Interviewer: The target is a monooxygenase from Alphaproteobacteria, with this sequence: MSGFYVLAVPEFASLIDAAIKSGASKVHPRRGYYQLVEFDSEIEIWRRDTHMNEAVWYGCLTGGLDGKIAHFDADRLKLVATNEPILGAASA

The starting minibinder is: SNLTPKETLQEVLKLLQAAAADPAKNLVGKQEKMIDLMKDDDYTVVKMMHPNMEHFLEKVKAQPKINEAKVKEQLNLFIKFVKAKIKELSQ

This is the structural model for those sequences.
Amino acid sequence: MSGFYVLAVPEFASLIDAAIKSGASKVHPRRGYYQLVEFDSEIEIWRRDTHMNEAVWYGCLTGGLDGKIAHFDADRLKLVATNEPILGAASA
Amino acid sequence: SNLTPKETLQEVLKLLQAAAADPAKNLVGKQEKMIDLMKDDDYTVVKMMHPNMEHFLEKVKAQPKINEAKVKEQLNLFIKFVKAKIKELSQ
């Protein structure tokens, strides 16, 4: 499973909507302060679809990421799934 | 507590960079200082960073050993966010 954790505050509500539009495979119900957004092989989210300013946008991944950043600039975020053995294989 | 929002973020940035340089040695202490520095501040970056920092610290403490590469990646995301907010406050 690959995904990222979105802090459940109003400033990030539009990020959840943009992730759904961009093909997120599952958006989990809120758990504590967070909603986990899953994606299968990759997801690409454009800042223009979130209506976020640049500074808020750069906070999109600060809740945590289980995946790899393929691209992250002022305009778009691209995440790819990881099957890296470092965390999952060694920790589990 | 008498710091401007920008000065607070500048101090947080220094602590983030120190933690990223050697997470095994510095992460917990520097994160606790950052959380302490931000706990009574109500501007947008604190609302977004404070819970994320607490969550991240709890995940690190729960692991039997630190995955340094993953920790550095997460710290670099915090650094990117704080730098963007400092730039915004400088305009």
């Amino acid at each position: 499973m690959s995904g990222f954790y979105v802090l459940a505050v109003p400033e990030f509500a539009s990020l959840i909507d943009a992730a759904i539009k961009s093909g997120a495979s599952k958006v989990h119900p809120r758990r504590g302060y967070y909603q986990l957004v899953e994606f299968d092989s990759e997801i690409e989210i454009w800042r223009r679809d979130t209506h976020m300013n640049e500074a808020v946008w750069y906070g999109c991944l600060t809740g945590g990421l289980d995946g790899k950043i393929a691209h992250f600039d002022a305009d778009r975020l691209k995440l790819v799934a990881t099957n890296e053995p470092i965390l999952g294989a060694a920790s589990a | 507590s008498n710091l401007t929002p920008k000065e607070t973020l500048q101090e947080v940035l220094k602590l983030l960079q120190a933690a990223a340089a050697d997470p095994a040695k510095n992460l917990v202490g520097k994160q606790e200082k950052m959380i302490d520095l931000m706990k009574d501040d109500d501007y947008t970056v604190v609302k977004m960073m404070h819970p994320n920092m607490e969550h991240f610290l709890e995940k690190v403490k729960a692991q039997p050993k630190i995955n340094e590469a993953k920790v550095k990646e997460q710290l670099n995301l915090f650094i990117k966010f704080v730098k963007a907010k400092i730039k915004e406050l400088s305009q």

All structures and binding effects discussed here are predictions, not measurements.

The first round is P51A, in the binder's third helix. What does that proline touch?

Designer: It rests against the target's L7, and its backbone hydrogen-bonds to the target's Y34. With alanine, the modelled interaction gets weaker. A51 trades those contacts for the target's Y33, and the binder's M48 moves from the target's E11 and V56 toward L7. Proline's rigid ring probably helps hold this stretch in position. The starting design remains the template, the best version so far, on which each round builds.

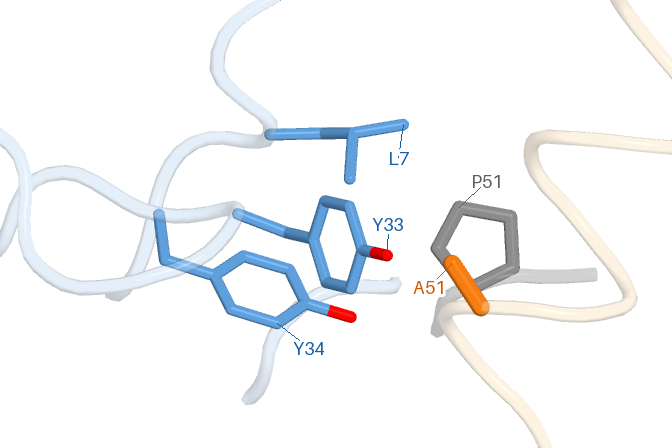
P51A near the target's L7, Y33 and Y34, with the old side chain gray, the new one orange and target residues blue. Dashes in these pictures mark polar contacts in a single prediction; only those that persist from model to model count as bonds in the text.

Interviewer: What about H55R, one turn along the helix?

Designer: The histidine lies against the target's Y34. Arginine makes the modelled interaction stronger, so H55R joins the template. R55 keeps that contact and also reaches the target's Y5, likely because its longer chain and flat guanidinium group can span both aromatic rings.

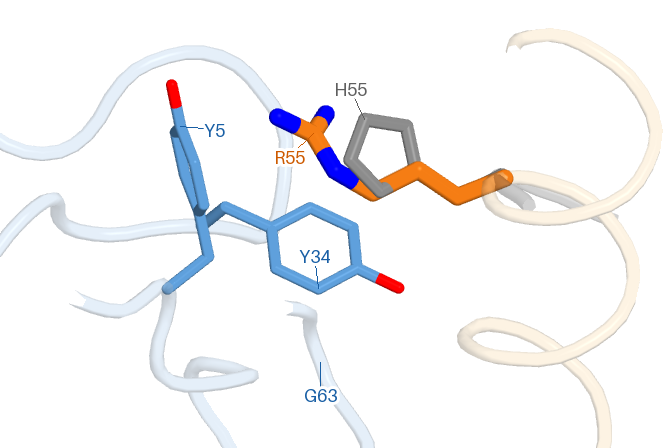
H55R with the target's Y5, Y34 and G63.

Interviewer: In the fourth helix, how does A84D fare?

Designer: The alanine nestles against the target's A55 and Y58. The modelled interaction gets much weaker, and alanine stays. No reliable bound arrangement emerges, so there are no new contacts to describe. Presumably a larger, charged group is hard to bury against this largely nonpolar patch.

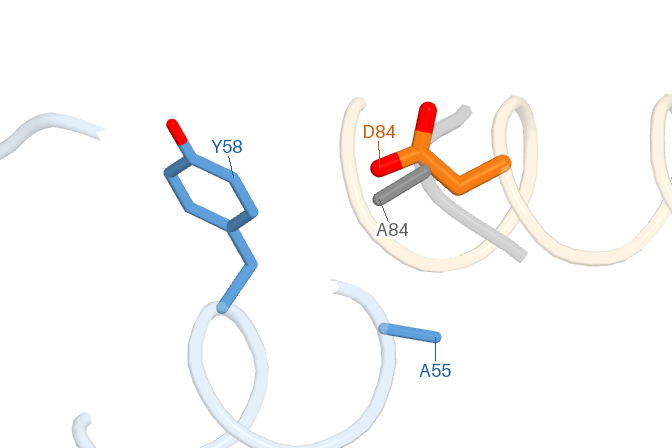
A84D beside the target's A55 and Y58.

Interviewer: And N67F, in a binder loop?

Designer: The asparagine only grazes the target's P85. This mutation weakens the modelled interaction and is dropped. F67 meets the target's P85 and L87, but the binder shifts. Its R55 and K59 gain contacts around the target's L87, while its T44 and M48 lose the target's E11, and M48 also leaves the target's F12. The new patch seems to cost more than it returns.

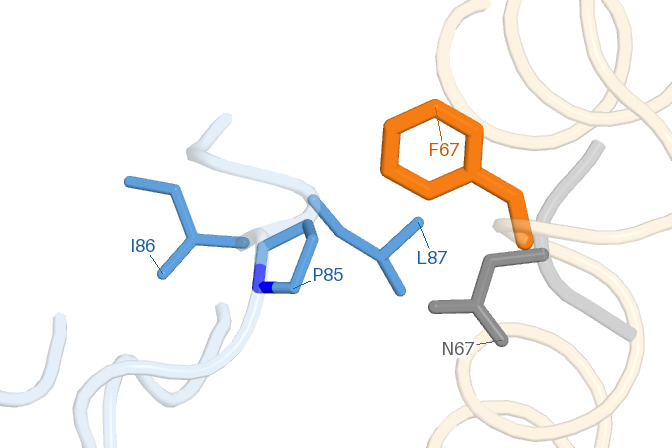
N67F with the target's P85, I86 and L87.

Interviewer: The next round pairs M48I with V82A. Where do they sit?

Designer: M48, in the third helix, touches the target's V9, E11, F12 and V56. V82, in the fourth, has no lasting target contact. Together they give a stronger modelled interaction, and both enter the template. I48 settles against the target's L7 and F12, although the binder's T44 and E88 lose their links to the target's E11 and N53, respectively. A compact, less flexible side chain may suit this hydrophobic spot, but neither mutation can be credited alone.

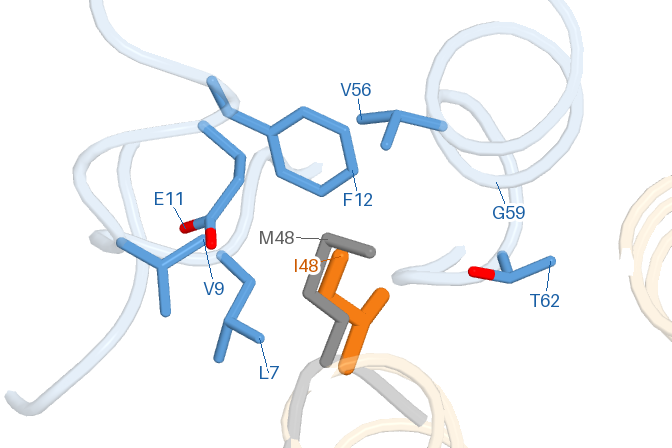
M48I among target residues including L7, V9, E11, F12 and V56.

Interviewer: What happens with K47T and N52M, both in the third helix?

Designer: K47 forms a salt bridge with the target's E11. N52 hydrogen-bonds to the target's Y34 and T62 and sits against T62 and G63. The modelled interaction becomes far weaker, so neither is kept. T47 has no consistent partner, and M52 touches the target's L7, F12 and T62 without the hydrogen bonds. Lost polar pairing at either position could be responsible.

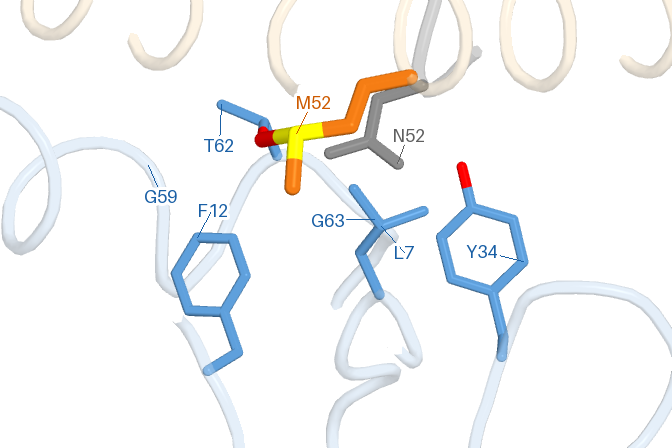
N52M with target residues including L7, F12, Y34 and T62.

Interviewer: Suppose N52D comes with F81Y?

Designer: N52 has those bonds to the target's Y34 and T62, while F81, in the fourth helix, covers the target's A55, Y58, G59 and T62. The result is a weaker modelled interaction, and the template stands. The contacts don't explain it: both positions keep their partners, and D52 adds backbone-mediated hydrogen bonds with the target's Y34 and G63. Burying a charge or a hydroxyl might carry a cost.

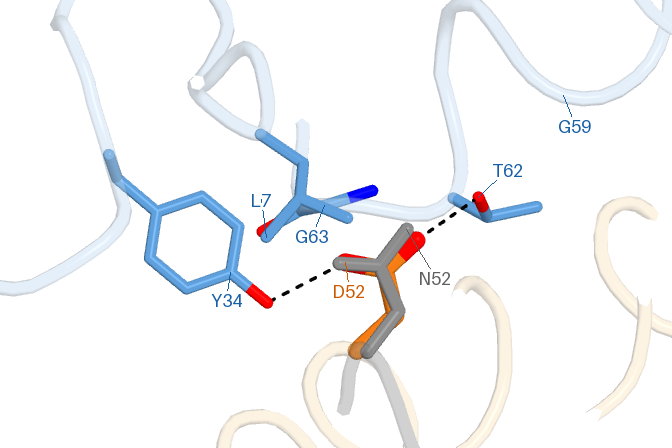
N52D with target residues including Y34, T62 and G63.

Interviewer: How about Q74N with F78R, in the fourth helix?

Designer: Both original residues engage the target's T62, glutamine by bonding to its backbone and phenylalanine by leaning on it. The modelled interaction weakens sharply, and the pair is discarded. The binder cannot be placed with confidence. Asparagine may be too short, or arginine's charge unwelcome, but this round cannot separate them.

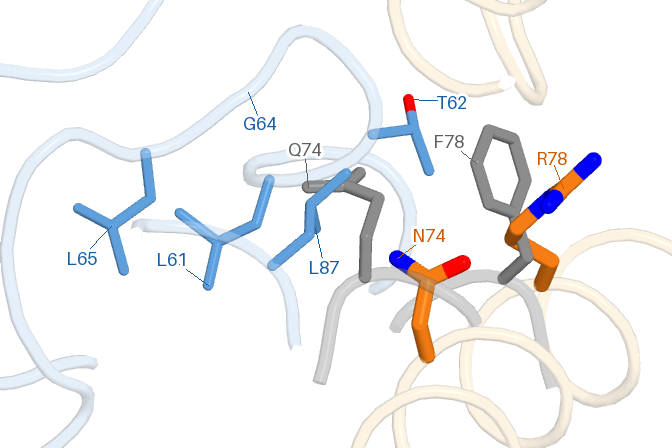
Q74N and F78R near the target's L61, T62, G64, L65 and L87.

Interviewer: And F78N together with K80V, on that same helix?

Designer: F78 leans on the target's T62. K80 lies along the target's Y58 and F72 and hydrogen-bonds to the F72 backbone. Here the modelled interaction gets much weaker, so the template is unchanged. N78 still meets T62, but V80 retains only Y58, and the binder's N52 and L77 lose the target's G63 and I69, respectively. Smaller side chains plausibly loosen the fit, with either or both to blame.

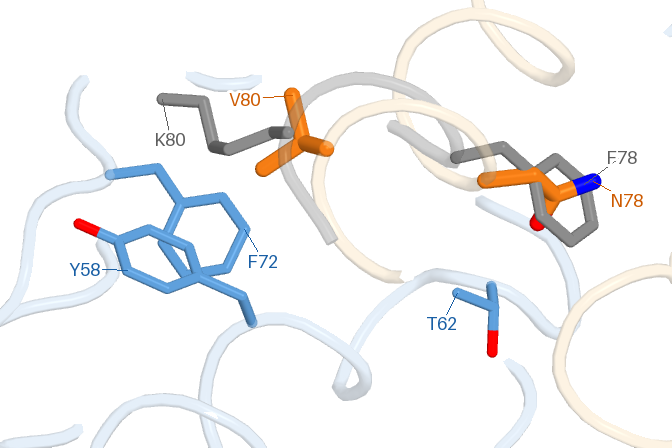
K80V and F78N with the target's Y58, T62 and F72.

Interviewer: What does E73I do?

Designer: This fourth-helix glutamate just brushes the target's G67. The modelled interaction stays about the same, and the mutation is not adopted. I73 finds no stable partner, though the binder's K70 and K85 pick up the target's P85 and A55. The position is probably too peripheral for a hydrophobic group to matter.

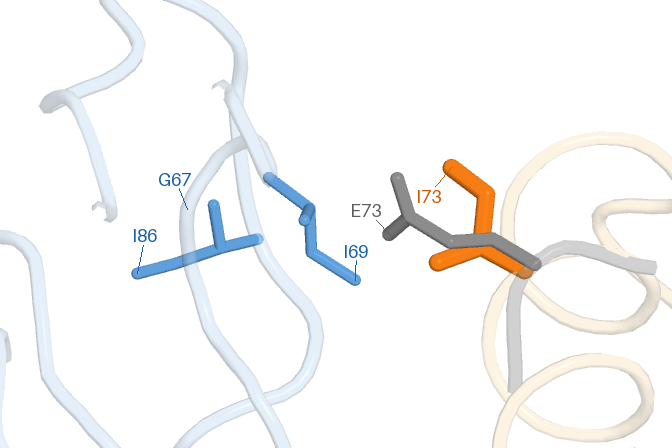
E73I near the target's G67, I69 and I86.

Interviewer: Then K47L, at the lysine that pairs with the target's E11?

Designer: There is little change in the modelled interaction, and lysine stays. L47 gives up the salt bridge and only skims the target's L7 and V9. Elsewhere, the binder's K87 and E88 gain polar links to the target's E54 and N53, while its K80 loses the backbone bond to the target's F72. The E11 bridge looks dispensable, which casts suspicion on N52M in the earlier pair, although leucine is not threonine.

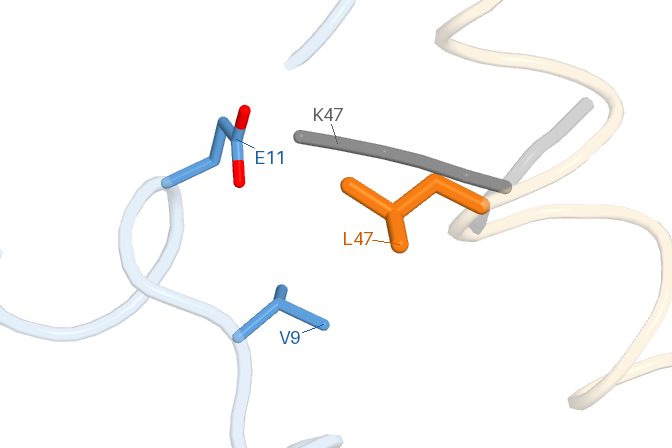
K47L beside the target's V9 and E11.

Interviewer: Back in the fourth helix, what about K85G?

Designer: The lysine makes only glancing contact with the target's A55. The modelled interaction gets much stronger, and K85G goes into the template. Glycine itself hardly reaches A55, but the binder's V45 and A84 now rest against that residue, and its T44 regains the target's E11. Removing a long side chain probably lets the surrounding surfaces fit more closely.

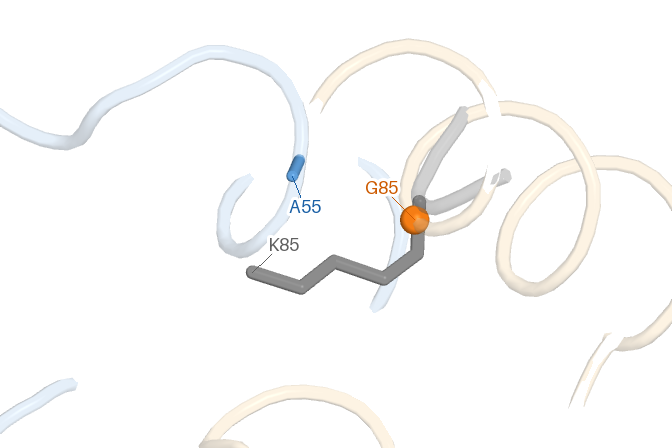
K85G beside the target's A55.

Interviewer: How does N52D fare when paired with K80A?

Designer: N52 still bonds to the target's Y34 and T62, and K80 now touches just the target's Y58. The modelled interaction holds roughly level, and neither is carried forward. D52 again keeps its partners and adds the backbone-mediated bonds, while A80 still reaches Y58. Aspartate seems tolerable, hinting that F81Y causes the earlier weakening, though both the template and the accompanying mutation differ.

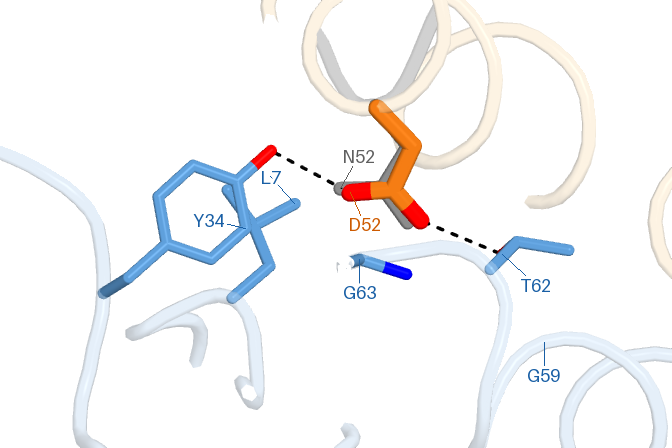
N52D among the target's L7, Y34, G59, T62 and G63.

Interviewer: What about E88D, toward the end of the fourth helix?

Designer: The glutamate hydrogen-bonds to the target's N53 and touches its A55. Shortening it leaves the modelled interaction much as it is, so glutamate remains. D88 keeps A55 but loses the hydrogen bond, and the binder's A84 slips off A55. That bond probably contributes little, perhaps because water competes for it.

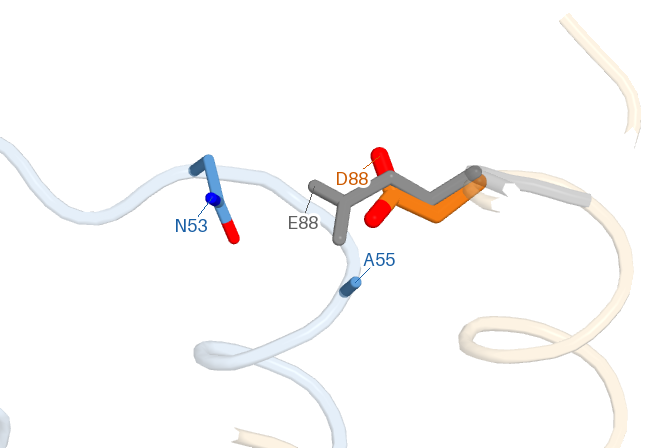
E88D with the target's N53 and A55.

Interviewer: And F78L alone, replacing the ring against the target's T62?

Designer: The modelled interaction is essentially unchanged, and the template keeps phenylalanine. Leucine makes the same contact, suggesting that a sizeable hydrophobic side chain suffices without being aromatic.

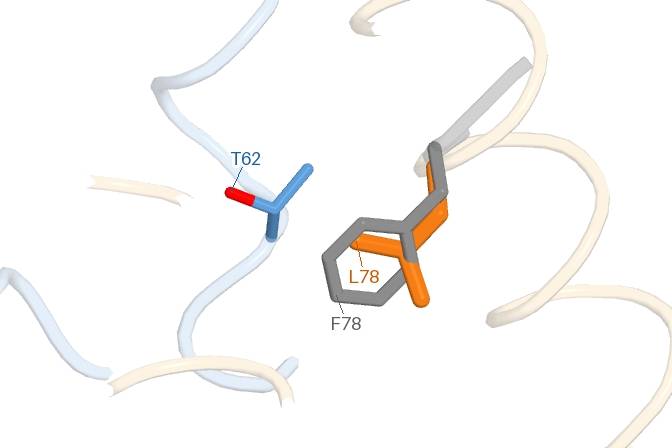
F78L beside the target's T62.

Interviewer: What if F78Y is combined with K87R?

Designer: F78 rests on the target's T62, and K87, farther along the helix, forms a salt bridge with the target's E54. No clear difference appears in the modelled interaction, and neither is retained. Y78 keeps its contact and adds a hydrogen bond to the T62 backbone, while R87 preserves the bridge. The new bond may only repay the cost of taking the hydroxyl out of water.

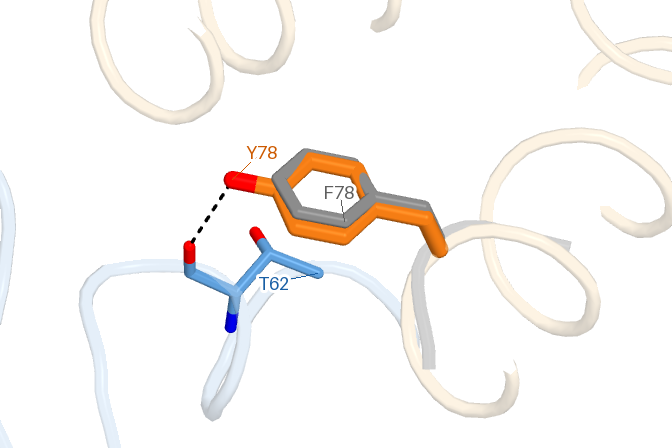
F78Y beside the target's T62.

Interviewer: How about Q74K with K80Q?

Designer: Q74 bonds to the backbone of the target's T62, and K80 lies against the target's Y58. The modelled interaction comes out about even, leaving the template as it is. K74 loses the bond and lightly brushes the target's T62, G64, S91 and A92, while Q80 keeps Y58. Both positions appear to accept other long polar residues, unless opposing effects cancel.

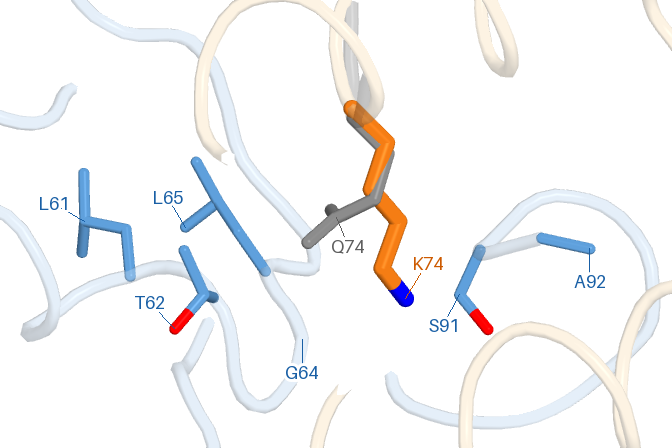
Q74K near target residues including T62, G64, S91 and A92.

Interviewer: Which design ranks highest overall?

Designer: The one carrying M48I, H55R, V82A and K85G. Its modelled interaction is much stronger than the starting design's, and its interface is predicted with confidence. Its sequence is: SNLTPKETLQEVLKLLQAAAADPAKNLVGKQEKMIDLMKDDDYTVVKIMHPNMERFLEKVKAQPKINEAKVKEQLNLFIKFAKAGIKELSQ

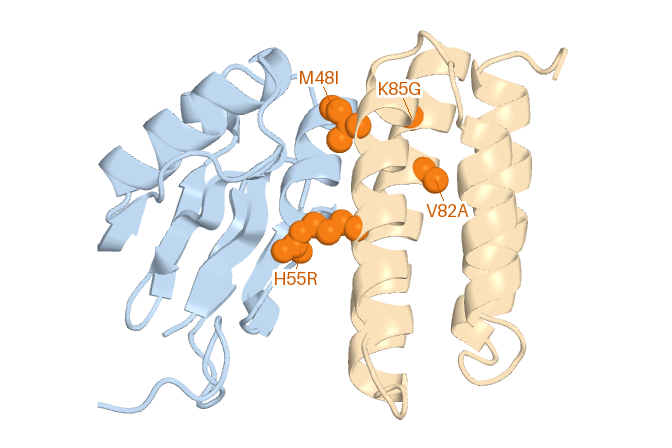
The final complex, with the target pale blue, the binder pale orange and side chains that differ from the start as orange spheres.

Interviewer: So what does this target want from a binder?

Designer: The predictions favor a close fit from the binder's third and fourth helices. On the third, they favor proline at 51 against the target's L7, a small hydrogen-bonding residue at 52 for the target's Y34 and T62, and arginine at 55 across the target's Y5 and Y34. Isoleucine at 48, facing the target's L7 and F12, is favored in combination with alanine at binder position 82.

On the fourth, the binder's L77, F78 and F81 form a hydrophobic face over the target's Y58, G59, L61, T62, I69 and F72. Leucine also serves at 78, as tyrosine appears to, while phenylalanine seems the safer choice at 81. Near the target's A55, the predictions favor very small residues: alanine at 84 and glycine at 85. Binder positions 47, 73, 80 and 88 allow some variation.

They argue against aspartate at 84, alanine at 51 and a bulky ring at 67 that draws the binder out of position. On evidence from paired mutations only, methionine at 52 and arginine or asparagine at 78 are also best avoided. Extra contacts alone do not ensure a stronger modelled interaction, and making room for the helices to settle appears to matter more.